# A nanobody against a MoaD/ThiS family protein

How does a binder cover a surface where acidic and basic side chains lie right beside greasy ones? Nonpolar groups gain from burial, while charges pay to shed water unless they find a partner. That is the problem posed by this site on a MoaD/ThiS family protein from Xylanibacillus composti, and the binder facing it is a nanobody.

Target sequence: MKVMFSANGKLREALKGDVELYIEASSCSLHDAIRLVGEQLQPGQRDLLLDEDQHTVHQHILLAVNDEMVTEDEWLRDGDRISVLMPMAGG

Starting nanobody: QVQLAESGGGLVQAGGSLRLSCAASGRTDDIYLMGWFRQAPGKERDFVAGIIWKEGIKYYADSVKGRFTITRDNYKNTLYLQMDSLKPEDTAVYYCKGLVEDDYTGGLDEVWGQGTLVTVSS

Here is the predicted structure of the unmutated complex.
């Protein structure tokens, strides 16, 4: 299956743009997809997305699949678009 | 506790192939994720490929897609990296990493191997 991973702010810069995930599986949880993408980040950048123990996504981050807000328990399908939205400073 | 040991590095000509192995020992039932990273001289350590251990979900860095294949052997608790069509820019120390579940905290602990050197000559 193939899915798109998009972020904003400093996380988008750390990922160097959108990331296509080629996943050799019939299904994949958002939880697992996030951890795999997190491995591309340098340790100092990974804490933009995950807590220090990599247990949870930070509470201020919004997760969406196909423009609908979800939790990490969401199951992904081929062609899904994942959005990871950090709070942006005004102005 | 989990221990990782890499092997299979060496010198190879451009266009050649190598297979790296990473043997996991200890409490291997707690492994959540295994992956390969590499560090070229003077550069930061970069992700190469990863696998969610129990589900077999694989992910590759763009620079190695179509050339490298990550696989696992659940019976031997061994991670493999088949590296084909090697280029001089693939020269690096390759590290095996594990993310291991901590039963007490619910978090993920990092475990690293010692590294194995891969040199690709032009």
């Amino acid at each position: 299956m193939k899915v798109m991973f998009s972020a904003n702010g400093k996380l988008r810069e750390a990922l160097k743009g959108d990331v296509e995930l080629y996943i050799e599986a019939s299904s994949c949880s958002l939880h697992d997809a996030i951890r795999l993408v997190g491995e591309q980040l340098q340790p100092g950048q990974r804490d933009l997305l995950l807590d220090e123990d990599q247990h949870t996504v930070h509470q201020h981050i919004l997760l969406a699949v196909n423009d609908e807000m979800v939790t990490e328990d969401e199951w992904l399908r081929d062609g899904d678009r994942i959005s990871v939205l950090m709070p942006m400073a005004g102005g | 506790q989990v221990q990782l040991a890499e092997s299979g590095g060496g010198l190879v000509q451009a266009g050649g192939s190598l297979r790296l192995s990473c043997a996991a020992s200890g409490r291997t039932d707690d492994i959540y994720l295994m992956g390969w990273f590499r560090q070229a001289p003077g550069k930061e350590r970069d992700f190469v490929a990863g696998i969610i251990w129990k589900e077999g979900i694989k992910y590759y860095a763009d620079s190695v897609k179509g050339r490298f294949t990550i696989t696992r052997d659940n019976y031997k608790n061994t991670l493999y990296l088949q590296m084909d069509s090697l280029k001089p820019e693939d020269t690096a120390v390759y590290y095996c990493k594990g993310l291991v579940e901590d039963d007490y905290t619910g978090g993920l602990d990092e475990v690293w191997g010692q590294g194995t050197l891969v040199t690709v000559s032009s």

Every structure and effect described here is predicted, and none rests on a binding measurement. Numbering is sequential along each chain, without an antibody scheme. Each trial edits the best design so far and is compared with it; edits carry forward only where stated.

## CDR2 and the target's strand

What happens with I52V and Y59W, both in CDR2? Predicted binding is weaker. Binder I52 lay against D32 and L36 of the target's helix, while binder Y59 touched target L21 and L36 and hydrogen-bonded to Q40. Valine shortens one side chain and tryptophan enlarges the other, but with no reliable placement for the variant, neither can be singled out.

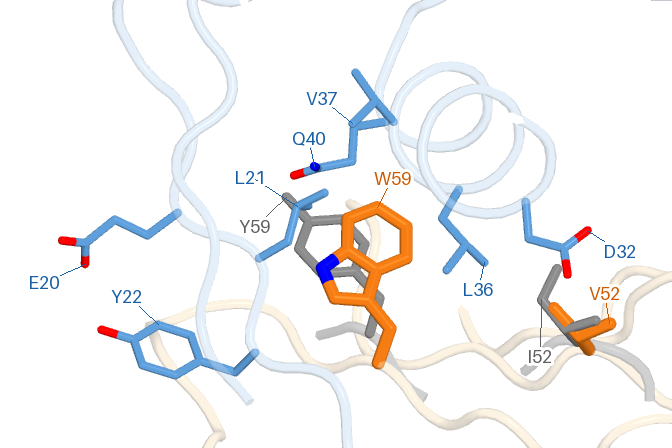
Binder edits Y59W and I52V near target L21, D32, L36 and Q40, with old side chains gray, new ones orange and target residues blue. These views use one predicted model apiece and draw its polar contacts as dashes; the text counts only contacts that most of the models share.

How do I57L in CDR2 and E110Q in CDR3 fare? The calculation disfavors the pair. Binder I57 rested on target I23, A25 and C28, and binder E110 formed a salt bridge with target R46. Shifting a branch or removing a charge could each be costly, and the modelled complex is too uncertain to say which.

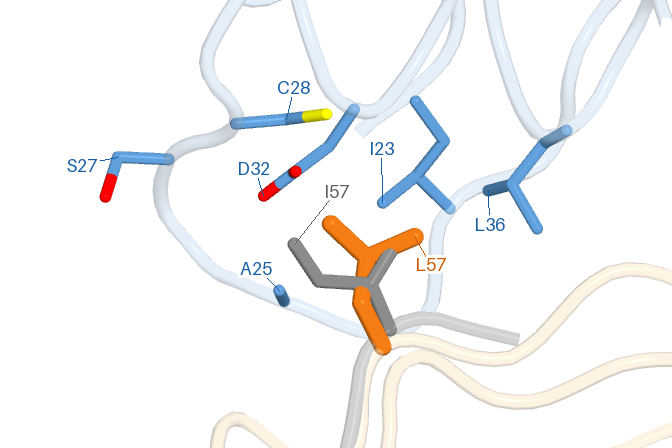
Binder edit I57L with target I23, A25 and C28.

What does K58L do in CDR2? Predicted affinity increases, and the edit is kept. The lysine's salt bridge to target E24 gives way to a hydrogen bond between the two backbones. Binder Y59 gains contact with target Y22, and binder Y60 with E24. Lying snugly along this strand may be worth more than a charge pair that water competes for.

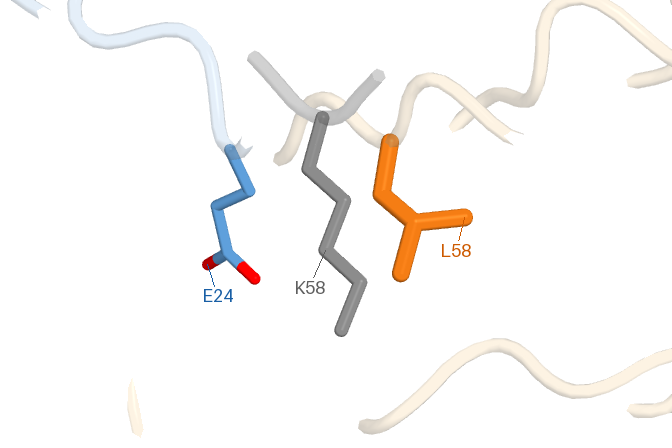
Binder edit K58L beside target E24.

## The loops on either side

What follows from K54S in CDR2 with L108V in CDR3? This variant comes out far behind in the prediction and has no dependable pose. Binder K54 had no lasting contact, whereas binder L108 bonded backbone to backbone with target Q54 and leaned on H55. Valine's shorter reach is a plausible cause, though the lysine could matter indirectly.

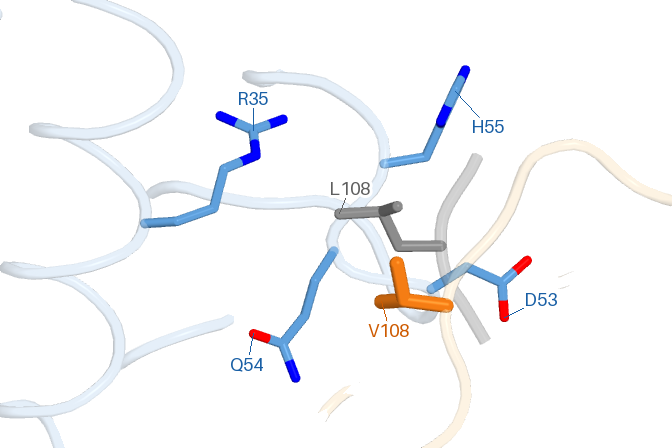
Binder edit L108V near target D53, Q54 and H55.

What about Y32W in CDR1? Predicted binding is much weaker. The binder's tyrosine hydrogen-bonded to target H31 and D32 and lay against R35. No convincing complex emerges with tryptophan, suggesting that its larger ring does not fit at this end of the helix.

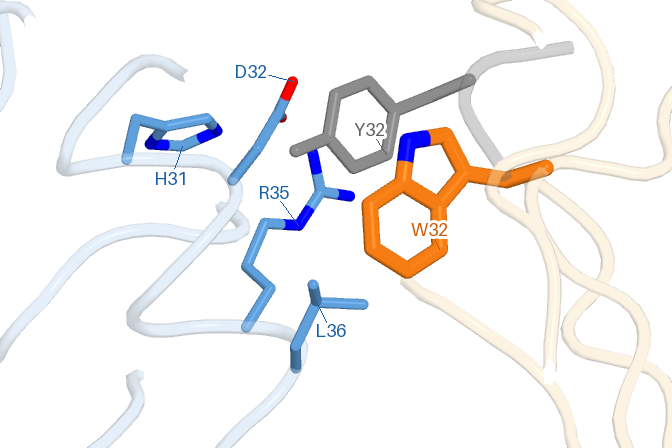
Binder edit Y32W with target H31, D32 and R35.

## Between the target's strand and helix

How does Y59M in CDR2 perform alongside G107D in CDR3? The pair is favored by the calculation, and both edits carry forward. Binder M59 gives up the tyrosine's hydrogen bond to target Q40 but nestles against L21, L36 and Q40, where a flexible nonpolar chain may fit well. Binder D107 reaches target D53, bringing like charges together where glycine only grazed the loop. The credit cannot be divided between them.

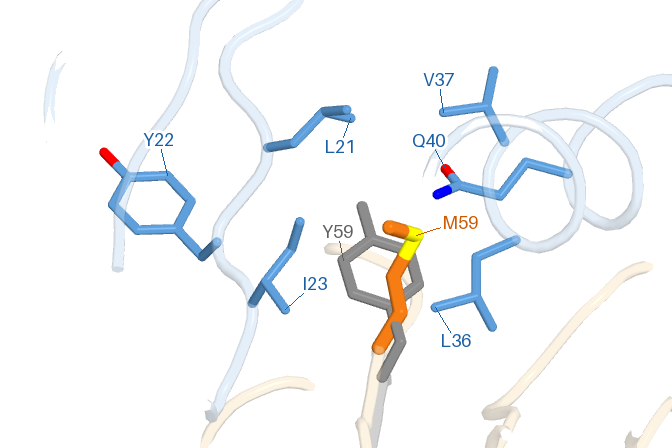
Binder edit Y59M among target L21, L36 and Q40.

What is the effect of M59I with the CDR3 edit L99H? Predicted affinity decreases sharply. Binder I59 retains methionine's partners and adds target V37, while H99 hydrogen-bonds to target E39 and Q54, which leucine hardly reached. Binder D46 loses its hydrogen bond to target Q42, but the contacts do not explain so large a drop.

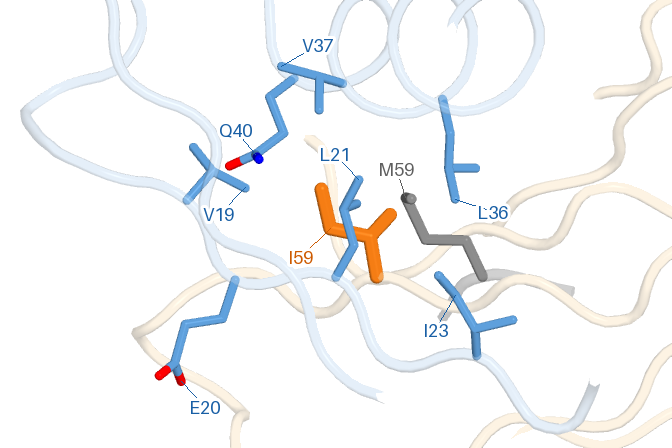
Binder edit M59I with target L21, L36, V37 and Q40.

Where do G56H and L58V, both in CDR2, leave the design? They come out ahead in the prediction, and both are kept. Binder H56 only brushes target E24, as glycine did. Binder V58 touches E24 and makes the backbone hydrogen bond that leucine was no longer showing, and M59 now meets target I23. Valine's preference for extended backbones may help, although histidine's share is unknown.

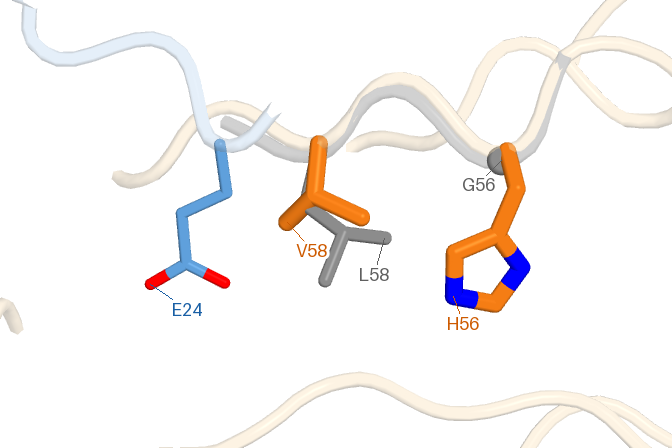
Binder edits L58V and G56H beside target E24.

What comes of I57S with V58T? Predicted binding is weaker. Binder I57 sat against target A25, C28 and D32, but serine makes only glancing contact. Threonine loses the backbone bond to target E24, and binder M59 leaves target I23. Making both positions polar seems to loosen the fit along the strand.

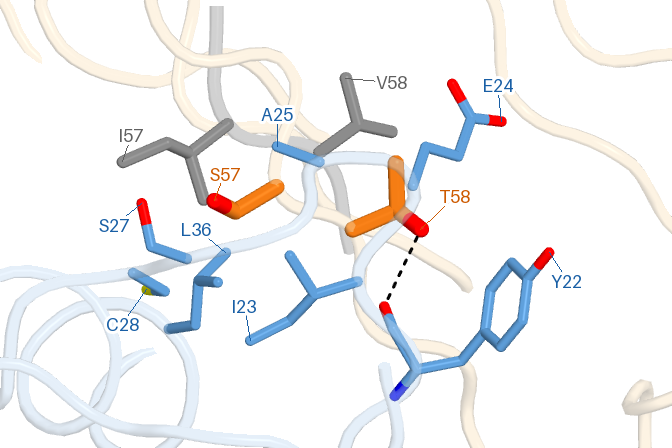
Binder edits I57S and V58T near target I23, E24, A25 and C28.

How does the design respond to L33P in CDR1 and I57R in CDR2? The calculation strongly disfavors them and finds no trustworthy pose. Binder L33 covered target R35 and E39, and proline restricts the backbone while removing its hydrogen-bond donor. Arginine brings a long, charged chain to where isoleucine met target A25 and C28. Either could be disruptive.

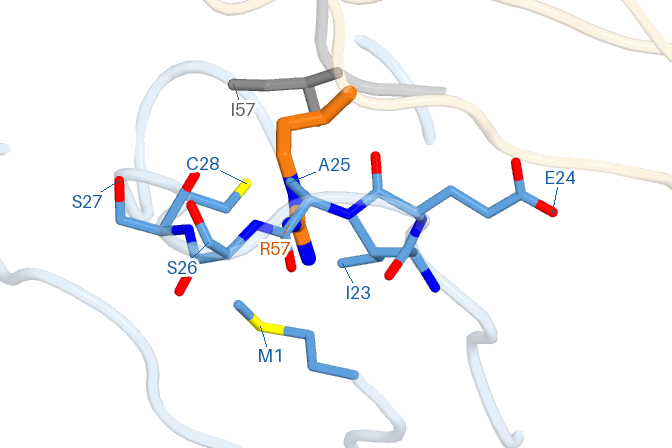
Binder edit I57R, laid onto the earlier design's pose, near target I23, A25 and C28.

What do M59I and L99H do now that the binder carries H56 and V58? Again they fall behind in the prediction. Binder I59 keeps target L21 and L36 but misses I23, and H99 trades leucine's contact with target H55 for a hydrogen bond to E39. Isoleucine may lack methionine's reach, or histidine may cost more to bury than its bond repays.

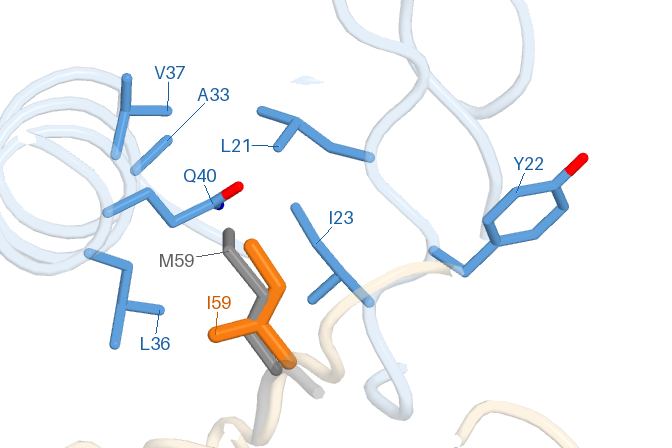
Binder edit M59I with target L21, I23 and L36.

And V58T by itself? Predicted affinity decreases. Threonine hydrogen-bonds to target E24, but valine's packing and backbone pairing there are gone, and binder M59 shifts from target I23 to V37. The two residues are similar in shape, so polarity is the likely problem, consistent with leucine's earlier advantage over lysine.

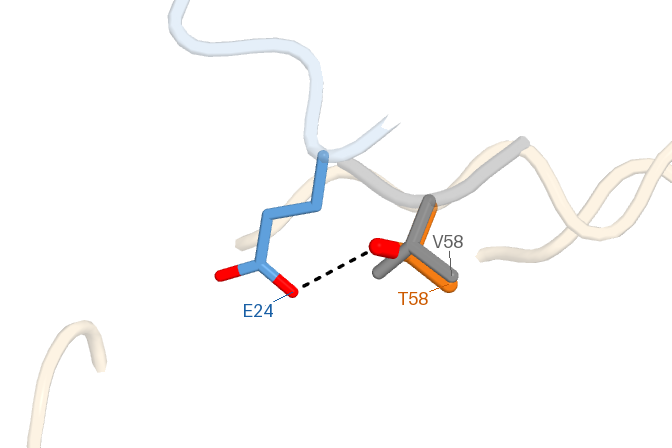
Binder edit V58T beside target E24.

What does G50R do in CDR2? It makes predicted binding far weaker, leaving the binder's placement unresolved. Glycine sat just within reach of target L36. Having no side chain may be what lets the helix approach, in which case arginine would obstruct it.

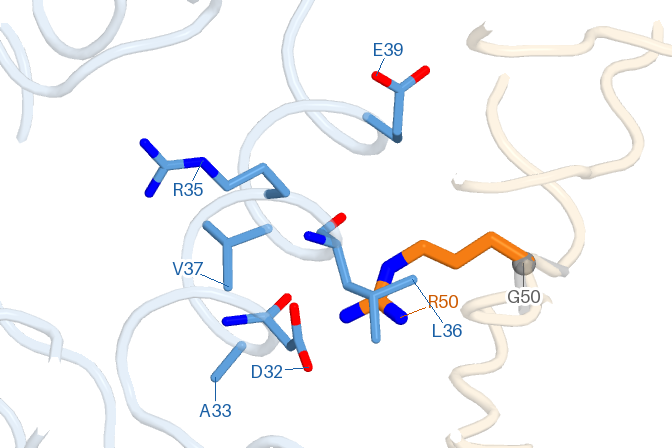
Binder edit G50R, laid onto the earlier design's pose, near target R35, L36 and E39.

How do I57K and M59Y fare together? Predicted affinity falls steeply, and no credible complex is found. Lysine puts a charge where binder I57 met target A25, C28 and D32, and tyrosine replaces the methionine on target L21, I23 and L36. Earlier designs bound in the model with Y59, so lysine is the likelier cause, though it is not tested alone.

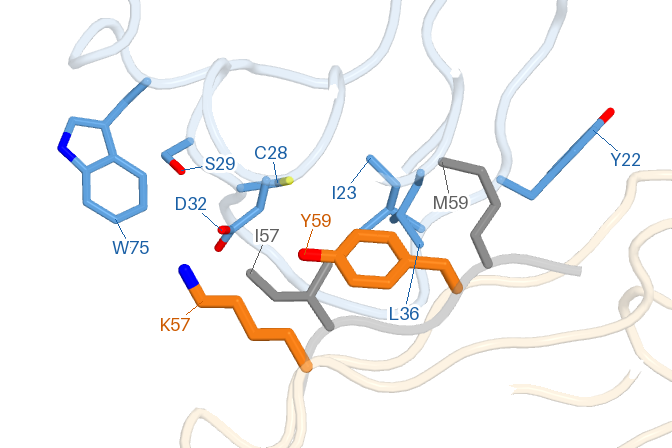
Binder edits M59Y and I57K near target I23, C28, D32 and L36.

What about I57L with M59R? The pair is heavily disfavored by the calculation, with no settled pose to inspect. Arginine would place a charge among target L21, I23 and L36, methionine's nonpolar partners. Leucine may also fit target A25 and C28 less well than isoleucine, and the two effects cannot be separated.

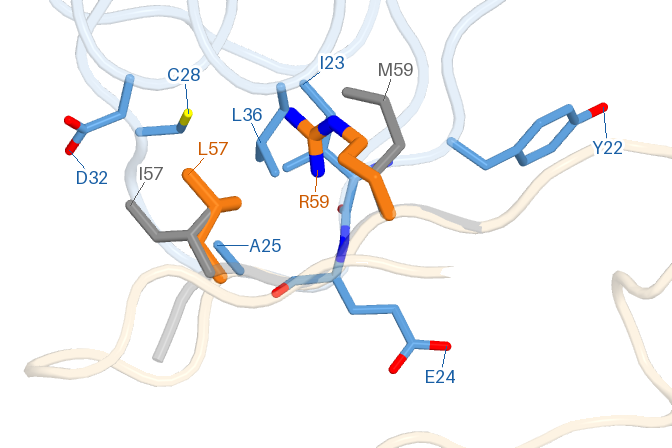
Binder edits M59R and I57L, laid onto the earlier design's pose, near target I23, A25, C28 and L36.

## The helix face and the loop beyond it

What results from I52L in CDR2 with D107G in CDR3? The variant lands far behind in the prediction. Binder L52 keeps target D32 but loses L36, and G107 lets go of target D53, so relieving that like-charge pairing does not rescue the design. The backbone bond of binder V58 also moves from target E24 to Y22, suggesting that CDR2 has slipped along the strand.

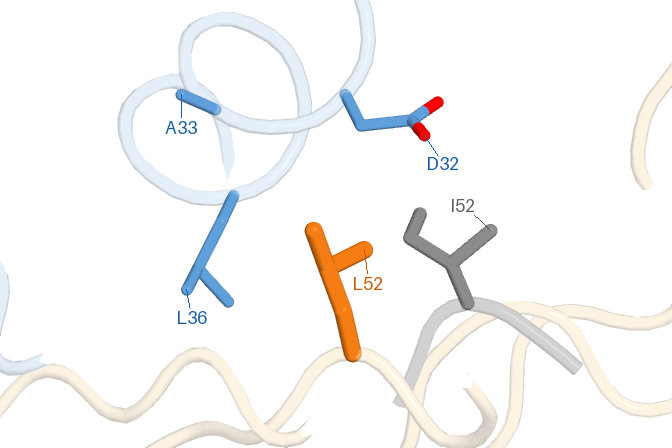
Binder edit I52L with target D32, A33 and L36.

What does Y32V do in CDR1? Predicted affinity is about unchanged, and tyrosine stays. Valine gives up the hydrogen bonds to target H31 and D32 and merely skims R35. Those bonds apparently add little overall, so the earlier result with tryptophan more likely reflects excess bulk.

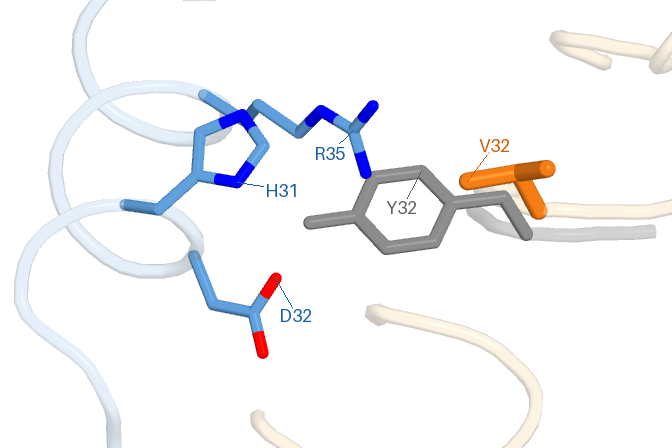
Binder edit Y32V with target H31, D32 and R35.

How do L33I in CDR1 and D107E in CDR3 compare? Predicted binding is weaker. Binder I33 keeps target R35 but exchanges E39 for L36, while E107 still touches target D53 without the close approach of charges. Binder I57 loses target D32 and M59 loses I23, so a small shift across the interface may be responsible.

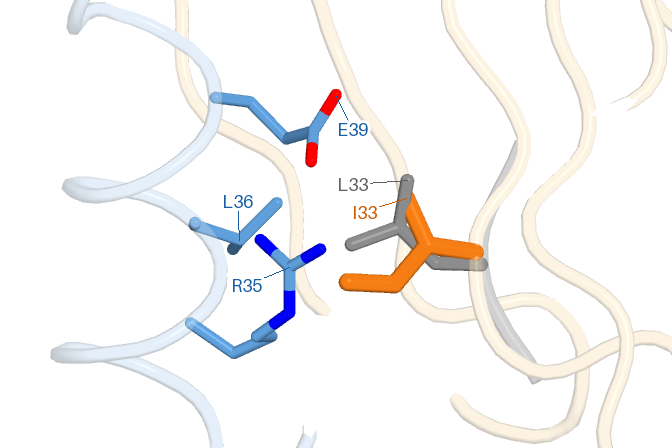
Binder edit L33I with target R35, L36 and E39.

## The whole interface

The best design overall carries G56H, K58V, Y59M and G107D. Its predicted binding is far stronger than that of the starting nanobody, and its interface is modelled with confidence.

Final nanobody: QVQLAESGGGLVQAGGSLRLSCAASGRTDDIYLMGWFRQAPGKERDFVAGIIWKEHIVMYADSVKGRFTITRDNYKNTLYLQMDSLKPEDTAVYYCKGLVEDDYTGDLDEVWGQGTLVTVSS

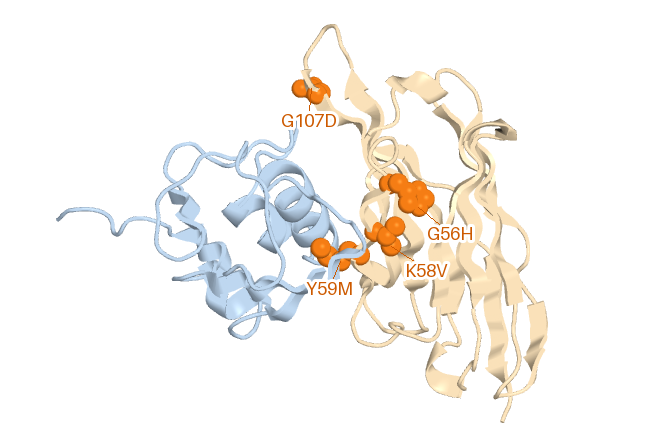
The final complex, with the target pale blue, the binder pale orange and side chains that differ from the start as orange spheres.

## What this target wants

The predictions favor a nonpolar CDR2 surface fitted between the target's strand and helix. In the binder, that means I52 on target L36, I57 on A25 and C28, and flexible M59 on L21, I23 and L36. Position 58 has the clearest evidence: it prefers a nonpolar side chain, with its backbone paired to target E24. The case for positions 52, 57 and 59 rests on paired edits, as does that for H56 and D107.

Around this core, binder L33, F37 and F47 cover target E39, and binder L99 and L108 rest on target H55. Salt bridges join binder K97 to target E39 and binder E110 to target R46, though neither is tested alone. Binder position 32 accepts tyrosine or valine.

The calculations argue against tryptophan at binder position 32, arginine in place of G50, and lysine or threonine at 58. Less directly, they discourage positive charges at 57 and 59, and even swaps between leucine and isoleucine at packed positions. An added hydrogen bond or salt bridge is not enough to expect tighter binding here, where close nonpolar fit and backbone pairing appear to count for more.